Client: How does a binder grip a site that combines an exposed strand edge, whose backbone needs hydrogen bonds, with a proline-rich loop and nonpolar side chains? The target is a Streptomyces protein containing a barstar (barnase inhibitor) domain.

Target sequence: MSNATWWERNEEEVRVVPIDSTLSVARALPPTGLIYSARMRGQEMNDSEGVFTQFHEALRLPGHFGWNWNALRDCLTDLRWISAKHFLLTIDDADAVLSESAEEREILFRTLNDAVKFWAEQPELPGQEKITFQAVLLCPPDAASASWAG

Starting minibinder: SLEEIFEKYGLTEEQYEKFLEIDLEVKEEVIEEAKRRKREAGDDSNEIRLEVDAFIKKFKKKARKYFKKEGFSEKELEELFRDFREFLEEVARR

Predicted starting complex, target first:
Amino acid sequence: MSNATWWERNEEEVRVVPIDSTLSVARALPPTGLIYSARMRGQEMNDSEGVFTQFHEALRLPGHFGWNWNALRDCLTDLRWISAKHFLLTIDDADAVLSESAEEREILFRTLNDAVKFWAEQPELPGQEKITFQAVLLCPPDAASASWAG
Amino acid sequence: SLEEIFEKYGLTEEQYEKFLEIDLEVKEEVIEEAKRRKREAGDDSNEIRLEVDAFIKKFKKKARKYFKKEGFSEKELEELFRDFREFLEEVARR
Repeated sequence: MSNATWWERNEEEVRVVPIDSTLSVARALPPTGLIYSARMRGQEMNDSEGVFTQFHEALRLPGHFGWNWNALRDCLTDLRWISAKHFLLTIDDADAVLSESAEEREILFRTLNDAVKFWAEQPELPGQEKITFQAVLLCPPDAASASWAG
Repeated sequence: SLEEIFEKYGLTEEQYEKFLEIDLEVKEEVIEEAKRRKREAGDDSNEIRLEVDAFIKKFKKKARKYFKKEGFSEKELEELFRDFREFLEEVARR
């Protein structure tokens, strides 16, 4: 059953969305609050350097960012340099991302899922707005089923 | 929840889908307006603040046109919008 309101759910995994879907990625955002919405260009993410560059630009990663997968995971579970509370990262042309390295694709996918799950598991505290973090991979329909584990 | 509003006011599935479509149109509109204002100020950051009052004002304008054609009275619409606003405020507090 298709729920038209993604943001009502506390999602615990990355969403892989076919480009011919009628779903708008804006559905992943709450209707109110301070949001951070950035789109990354999968065509520029052919290798890990391109991946880190896109994330660096999209999230204004701090100057001490180490340019490796562990450093990226640490940044995605921190986010304190950005004052927003609701994060949406969208990767366009996800079929082009790390297309020649299934190993690195798996690492990226796990890194993003770890971040989504980390924020979903943070407790709701009285008087504090909970941070939400979602990532969406936009793919051609056939690539969505063949390319990504989720 | 939105499903509670759907059931309380007896929205058909088509009316519920239109409700969600308007919600999405307003979100996109508010986001694009905020991006435009930032660009005009030389700010290319990705931060966007969605205010409940601004969002609901735009939503009511679009939704009223559609739901009046569907036979909803002004009184029914004001009650629906009040319930939706309360839902939005609860979401904002999470």

Consultant: All structures and binding outcomes here are computed predictions, not measurements. At the start, binder N46, I48 and L50 pair backbone to backbone with target S37, I35 and G33. The binder's second helix lies against target S24, A26 and R27, and its fourth reaches target W7 and P31.

Client: Binder E47 rests against target Y36 and forms a salt bridge with target R60. Is E47L a stronger binder?

Consultant: No, it is predicted to bind about as well, so the starting design stays. Leucine touches target L34, Y36 and A84, perhaps making up for the lost salt bridge.

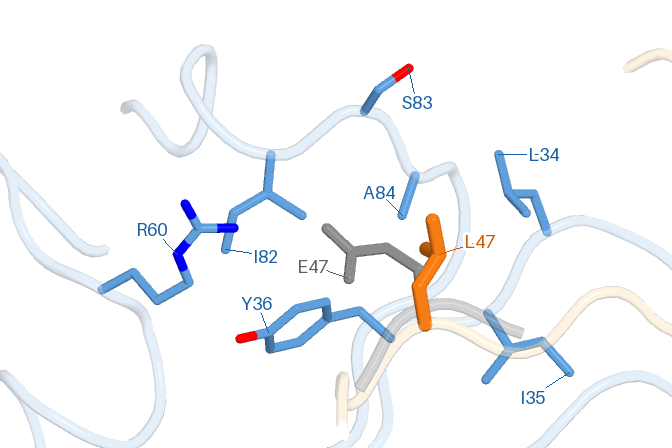
E47L near target L34, Y36, R60 and A84, with the old side chain gray, the new one orange and target residues blue. The close-ups each come from a single predicted structure, whose polar contacts are dashed; the discussion ignores those that don't recur across predictions.

Client: N46E/E47A changes that glutamate along with binder N46, which hydrogen-bonds to target Y36 and S37. Would you keep it or drop it?

Consultant: Drop it; predicted binding suffers badly. No reliable pose emerges. Losing both side chains' polar contacts may be responsible, but their effects can't be separated.

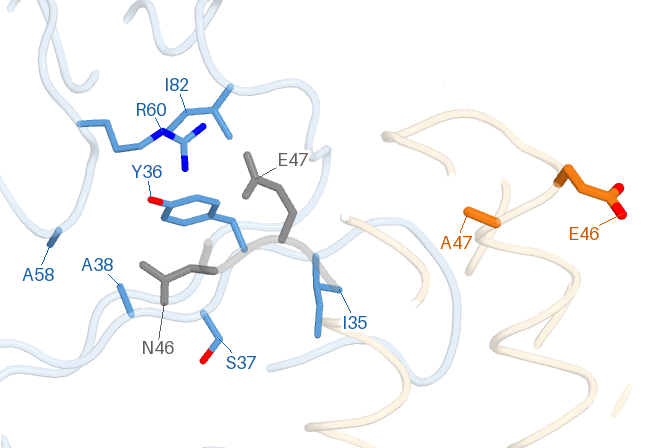
N46E/E47A laid onto the earlier pose, near target Y36, S37 and R60.

Client: Binder R49 touches target L34, while binder L50 nestles among target P31, T32 and I35. Which binds more tightly, R49D/L50Y or the starting design?

Consultant: The starting design, by prediction. The candidate's placement is uncertain; either the charge reversal or the bulkier ring could disturb the strand pairing.

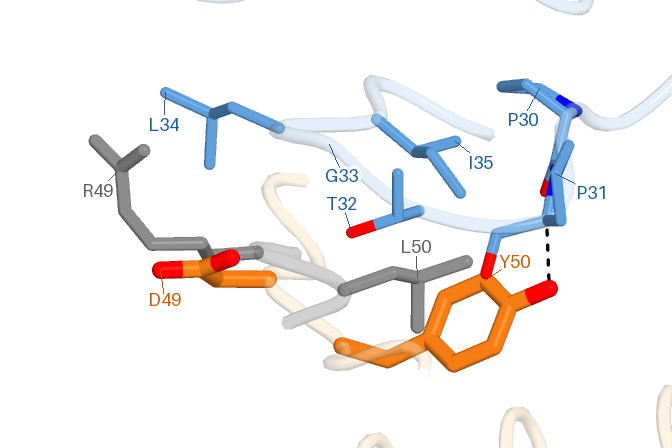
R49D/L50Y beside target P31, T32, L34 and I35.

Client: Binder I48 pairs with and leans on target I35, and binder R94 makes a backbone hydrogen bond with target K130. Can I48V/R94N out-bind the starting design?

Consultant: No, it is expected to fall short, and its pose is unresolved. Valine may cover target I35 less well, though R94N could also contribute.

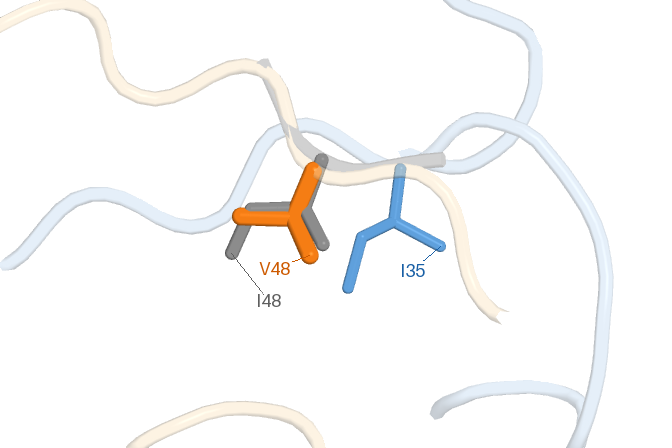
I48V beside target I35.

Client: L2V/L50Y pairs the same tyrosine with a change at binder L2, which contacts target T5 and E8. Is it stronger?

Consultant: No, it is modelled as weaker, with no dependable pose. Both candidates containing L50Y lose ground, suggesting crowding at the target loop, although neither isolates that mutation.

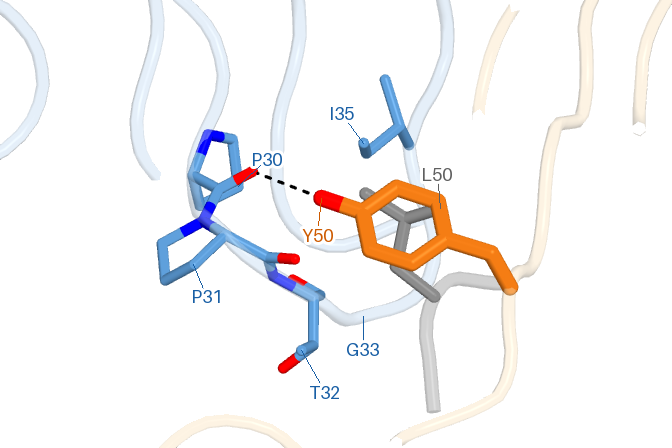
L50Y near target P31, T32 and I35.

Client: Binder L24, on the second helix, covers target S24, A26 and R27. Keep L24Y or drop it?

Consultant: Either way; predicted binding doesn't shift, and leucine stays. Tyrosine touches only target R27, so this position seems tolerant.

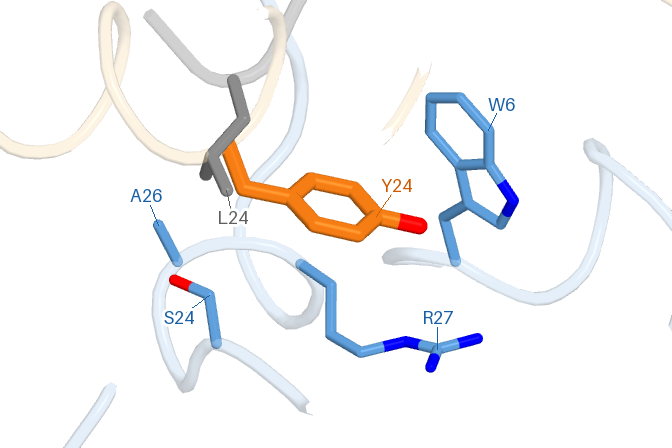
L24Y near target S24, A26 and R27.

Client: N46Y/F55I changes the asparagine beside target Y36, S37 and A38, plus a third-helix phenylalanine resting on target P31. Which binds more tightly, this candidate or the start?

Consultant: The candidate is predicted to, and becomes the best design so far. Binder Y46 keeps those neighbours without the hydrogen bonds, while binder I55 only grazes target P31 and T32. These contacts don't explain the gain.

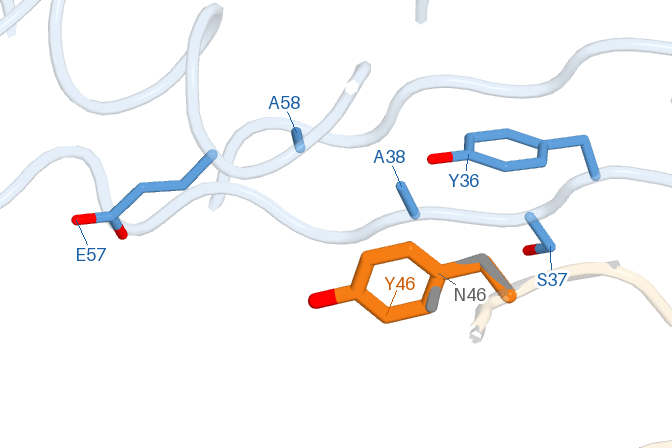
N46Y beside target Y36, S37 and A38.

Client: In that design, binder I48 sits on target I35, and binder L88 on target P31 and T32. Can I48W/L88Y out-bind it?

Consultant: No, it falls far short in the prediction, without a trustworthy pose. The larger aromatic side chains may not fit where the aliphatic ones do.

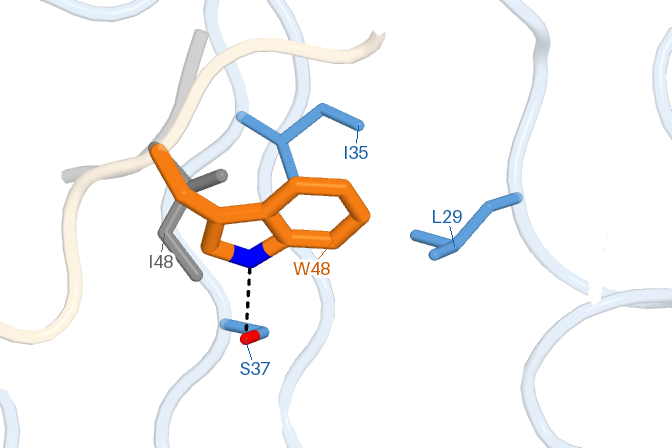
I48W near target L29, I35 and S37.

Client: Binder Y46 lies against target Y36, S37 and A38, and binder E47 still pairs with target R60. Is Y46N/E47L stronger?

Consultant: Yes, it is predicted to be stronger, and both mutations carry forward. Binder N46 regains its backbone bond to target S37, binder L47 covers target L34, Y36 and A84, and binder D44 takes over the salt bridge. This design differs from the earlier, neutral E47L candidate only by F55I, which suggests that isoleucine helps.

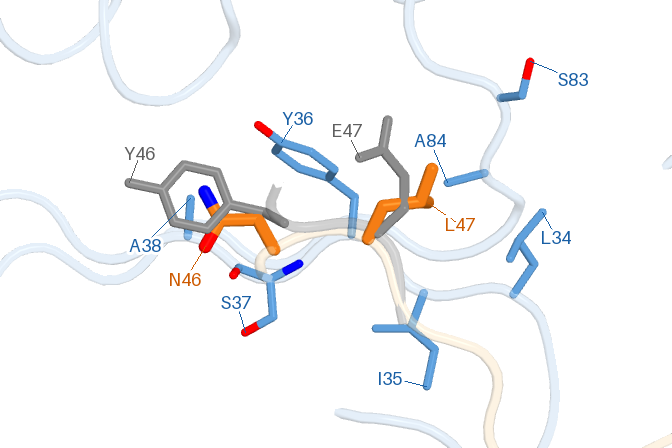
Y46N/E47L beside target L34, Y36, S37 and A84.

Client: Binder E28, on the second helix, hydrogen-bonds to target S24. Would you keep E28Q?

Consultant: It makes no real difference to predicted binding, so glutamate stays. Glutamine preserves the hydrogen bond, which apparently needs no charge.

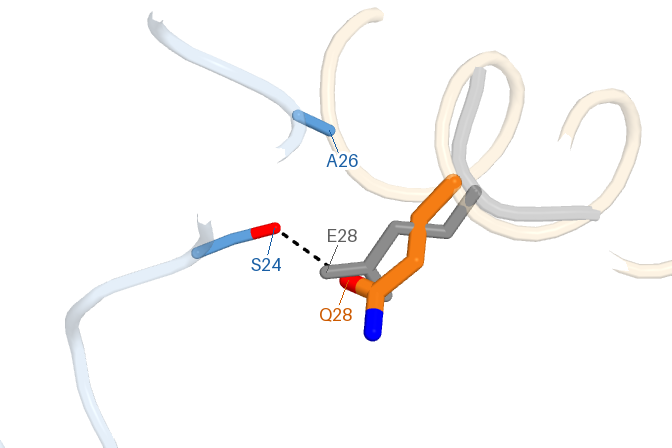
E28Q near target S24 and A26.

Client: Binder K27 hydrogen-bonds to the backbone of target A26 and L29, and binder N46 to that of target S37. How does K27Q/N46L compare with the best design so far?

Consultant: The best design so far is expected to bind much more tightly. The candidate can't be placed with confidence. Glutamine may not reach lysine's partners, or leucine may suit the strand's end poorly.

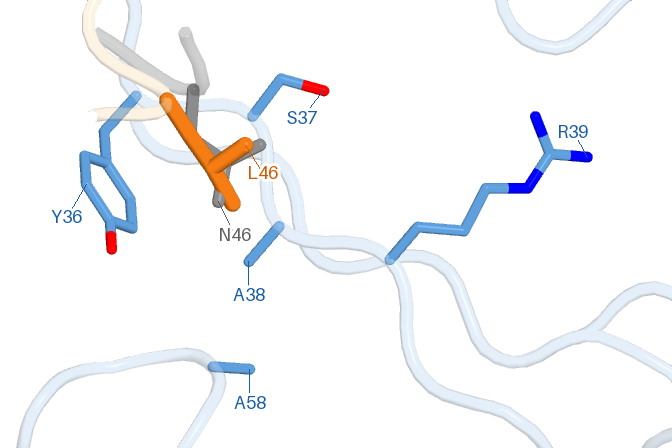
N46L near target Y36, S37 and A38.

Client: Binder L24 touches target R27, and binder D44, in a loop, pairs with target R60. Can L24M/D44L out-bind the best design so far?

Consultant: No, its computed binding is far weaker. Methionine touches target A26 and R27, but binder L44 finds no lasting partner, and hydrogen bonds to target S24 and S37 disappear. The lost salt bridge is a plausible cause, though it isn't isolated.

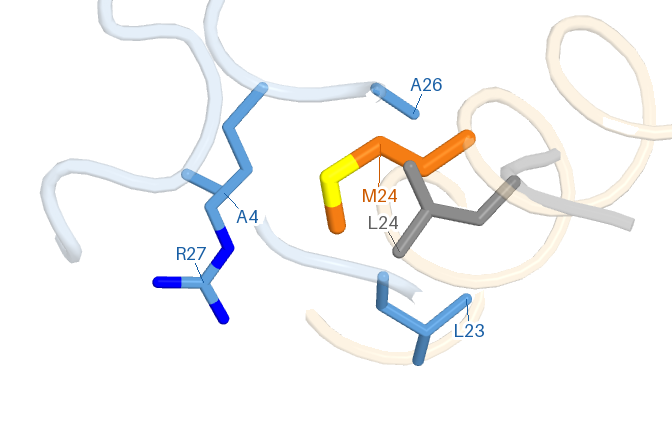
L24M near target A26 and R27.

Client: Binder D23, on the second helix, has no consistent contact with the target. Is D23E a stronger binder?

Consultant: Yes, much stronger by prediction, making it the best design so far. Glutamate merely brushes target P31, hardly enough to explain the gain. It may act indirectly: binder D44 now packs against target Y36 and R60, and binder L88 gains a backbone hydrogen bond to target T32.

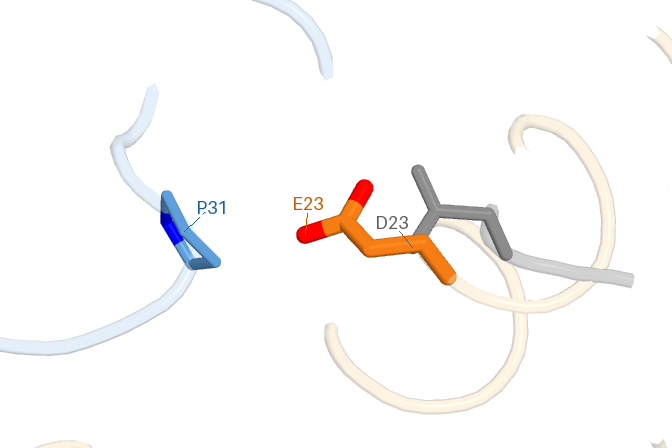
D23E beside target P31.

Client: Binder N46 still contacts target Y36, S37 and A38. Would you keep or drop N46Y alone in this design?

Consultant: Drop it; modelled binding suffers greatly. Tyrosine retains only target S37, and the binder's second helix loses contacts with target S24 and I35. Since N46Y is also part of an earlier improvement, its effect may depend on its surroundings, or F55I may mask its cost there.

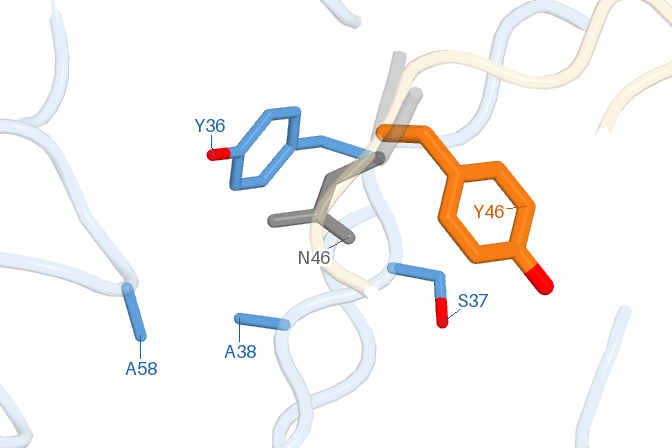
N46Y near target Y36, S37, A38 and A58.

Client: Binder I55 lightly touches target P31 and T32. Which binds more tightly, I55R or the best design so far?

Consultant: The best design so far has the stronger predicted binding. Arginine lies against target P31 and hydrogen-bonds to its backbone, but that may not repay the cost of partly burying a charge.

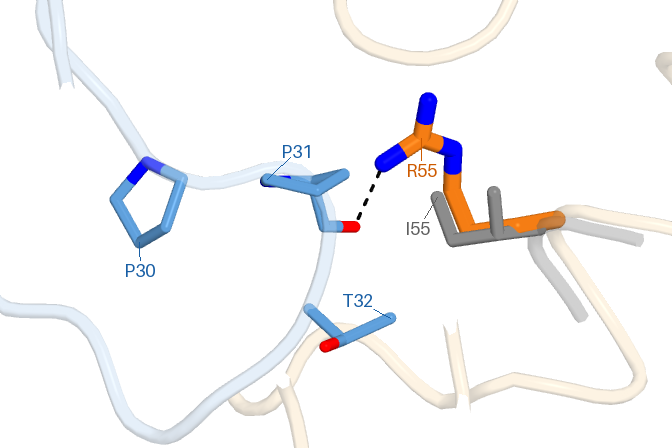
I55R beside target P30, P31 and T32.

Client: Binder V52 rests on target T32, and binder F87 on target W7. Can V52H/F87G out-bind the best design so far?

Consultant: No, it is predicted to fall short. Histidine still touches target T32, glycine scarcely reaches target W6, and contacts shift elsewhere. Glycine removes an aromatic ring and may loosen the fourth helix, though histidine could share the blame.

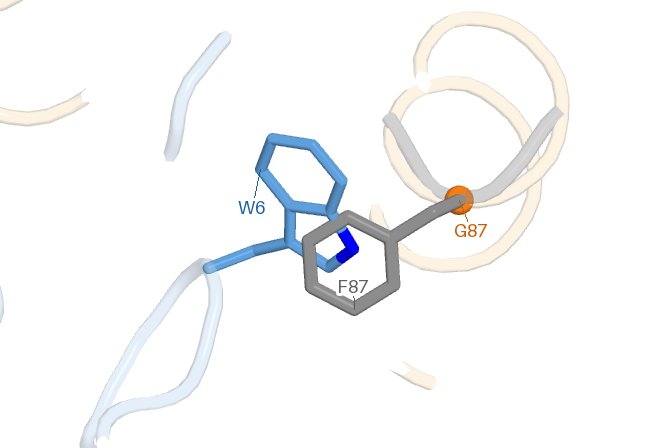
F87G near target W6, with the old binder laid onto the new pose.

Client: Binder L24 sits against target S24, A26 and R27 in the best design so far. Is L24T stronger?

Consultant: No, expected binding is about the same, so leucine remains. Threonine touches target A26 and R27, and binder E17 gains a salt bridge with that arginine, possibly offsetting the smaller side chain.

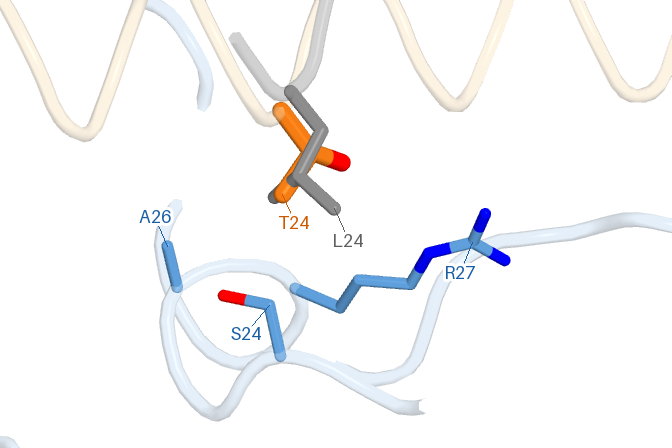
L24T near target S24, A26 and R27.

Client: Which design is best overall?

Consultant: The one carrying D23E/E47L/F55I, predicted to bind far better than the start, with a confidently modelled interface.

Its sequence: SLEEIFEKYGLTEEQYEKFLEIELEVKEEVIEEAKRRKREAGDDSNLIRLEVDAIIKKFKKKARKYFKKEGFSEKELEELFRDFREFLEEVARR

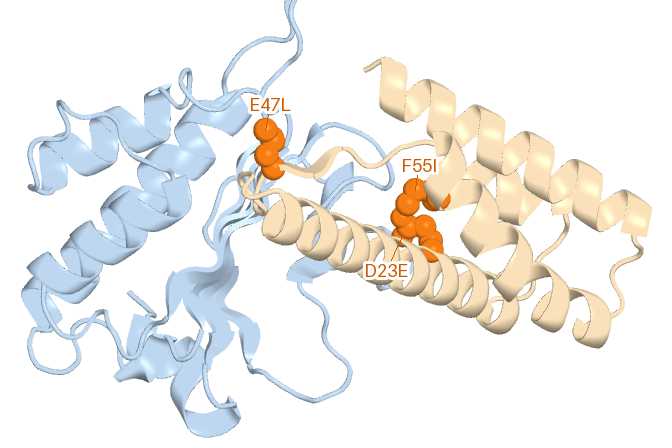
The final complex, with the target pale blue, the binder pale orange and the D23E/E47L/F55I side chains as orange spheres.

Client: What does this target want from a binder?

Consultant: The predictions favor a short strand paired with the backbone of target G33, I35 and S37. On the binder, that means asparagine at 46 and aliphatic side chains at 48 and 50, while 47 accepts leucine or glutamate. An acidic partner for target R60, from binder 44 or 47, is present in every design carried forward.

On the binder's helices, they favor glutamate at 23, the clearest single gain, and isoleucine over arginine at 55. The best design also retains lysine at 27 for the target backbone, a hydrogen-bonding side chain at 28, phenylalanine at 87 against target W7, and leucine at 88 against target P31. Binder position 24 tolerates leucine, tyrosine or threonine.

They disfavor tyrosine at binder 46 in the final design. With less certainty, because these mutations come in pairs, they also argue against large aromatics at binder 48, 50 and 88, and against giving up binder K27, D44 or F87.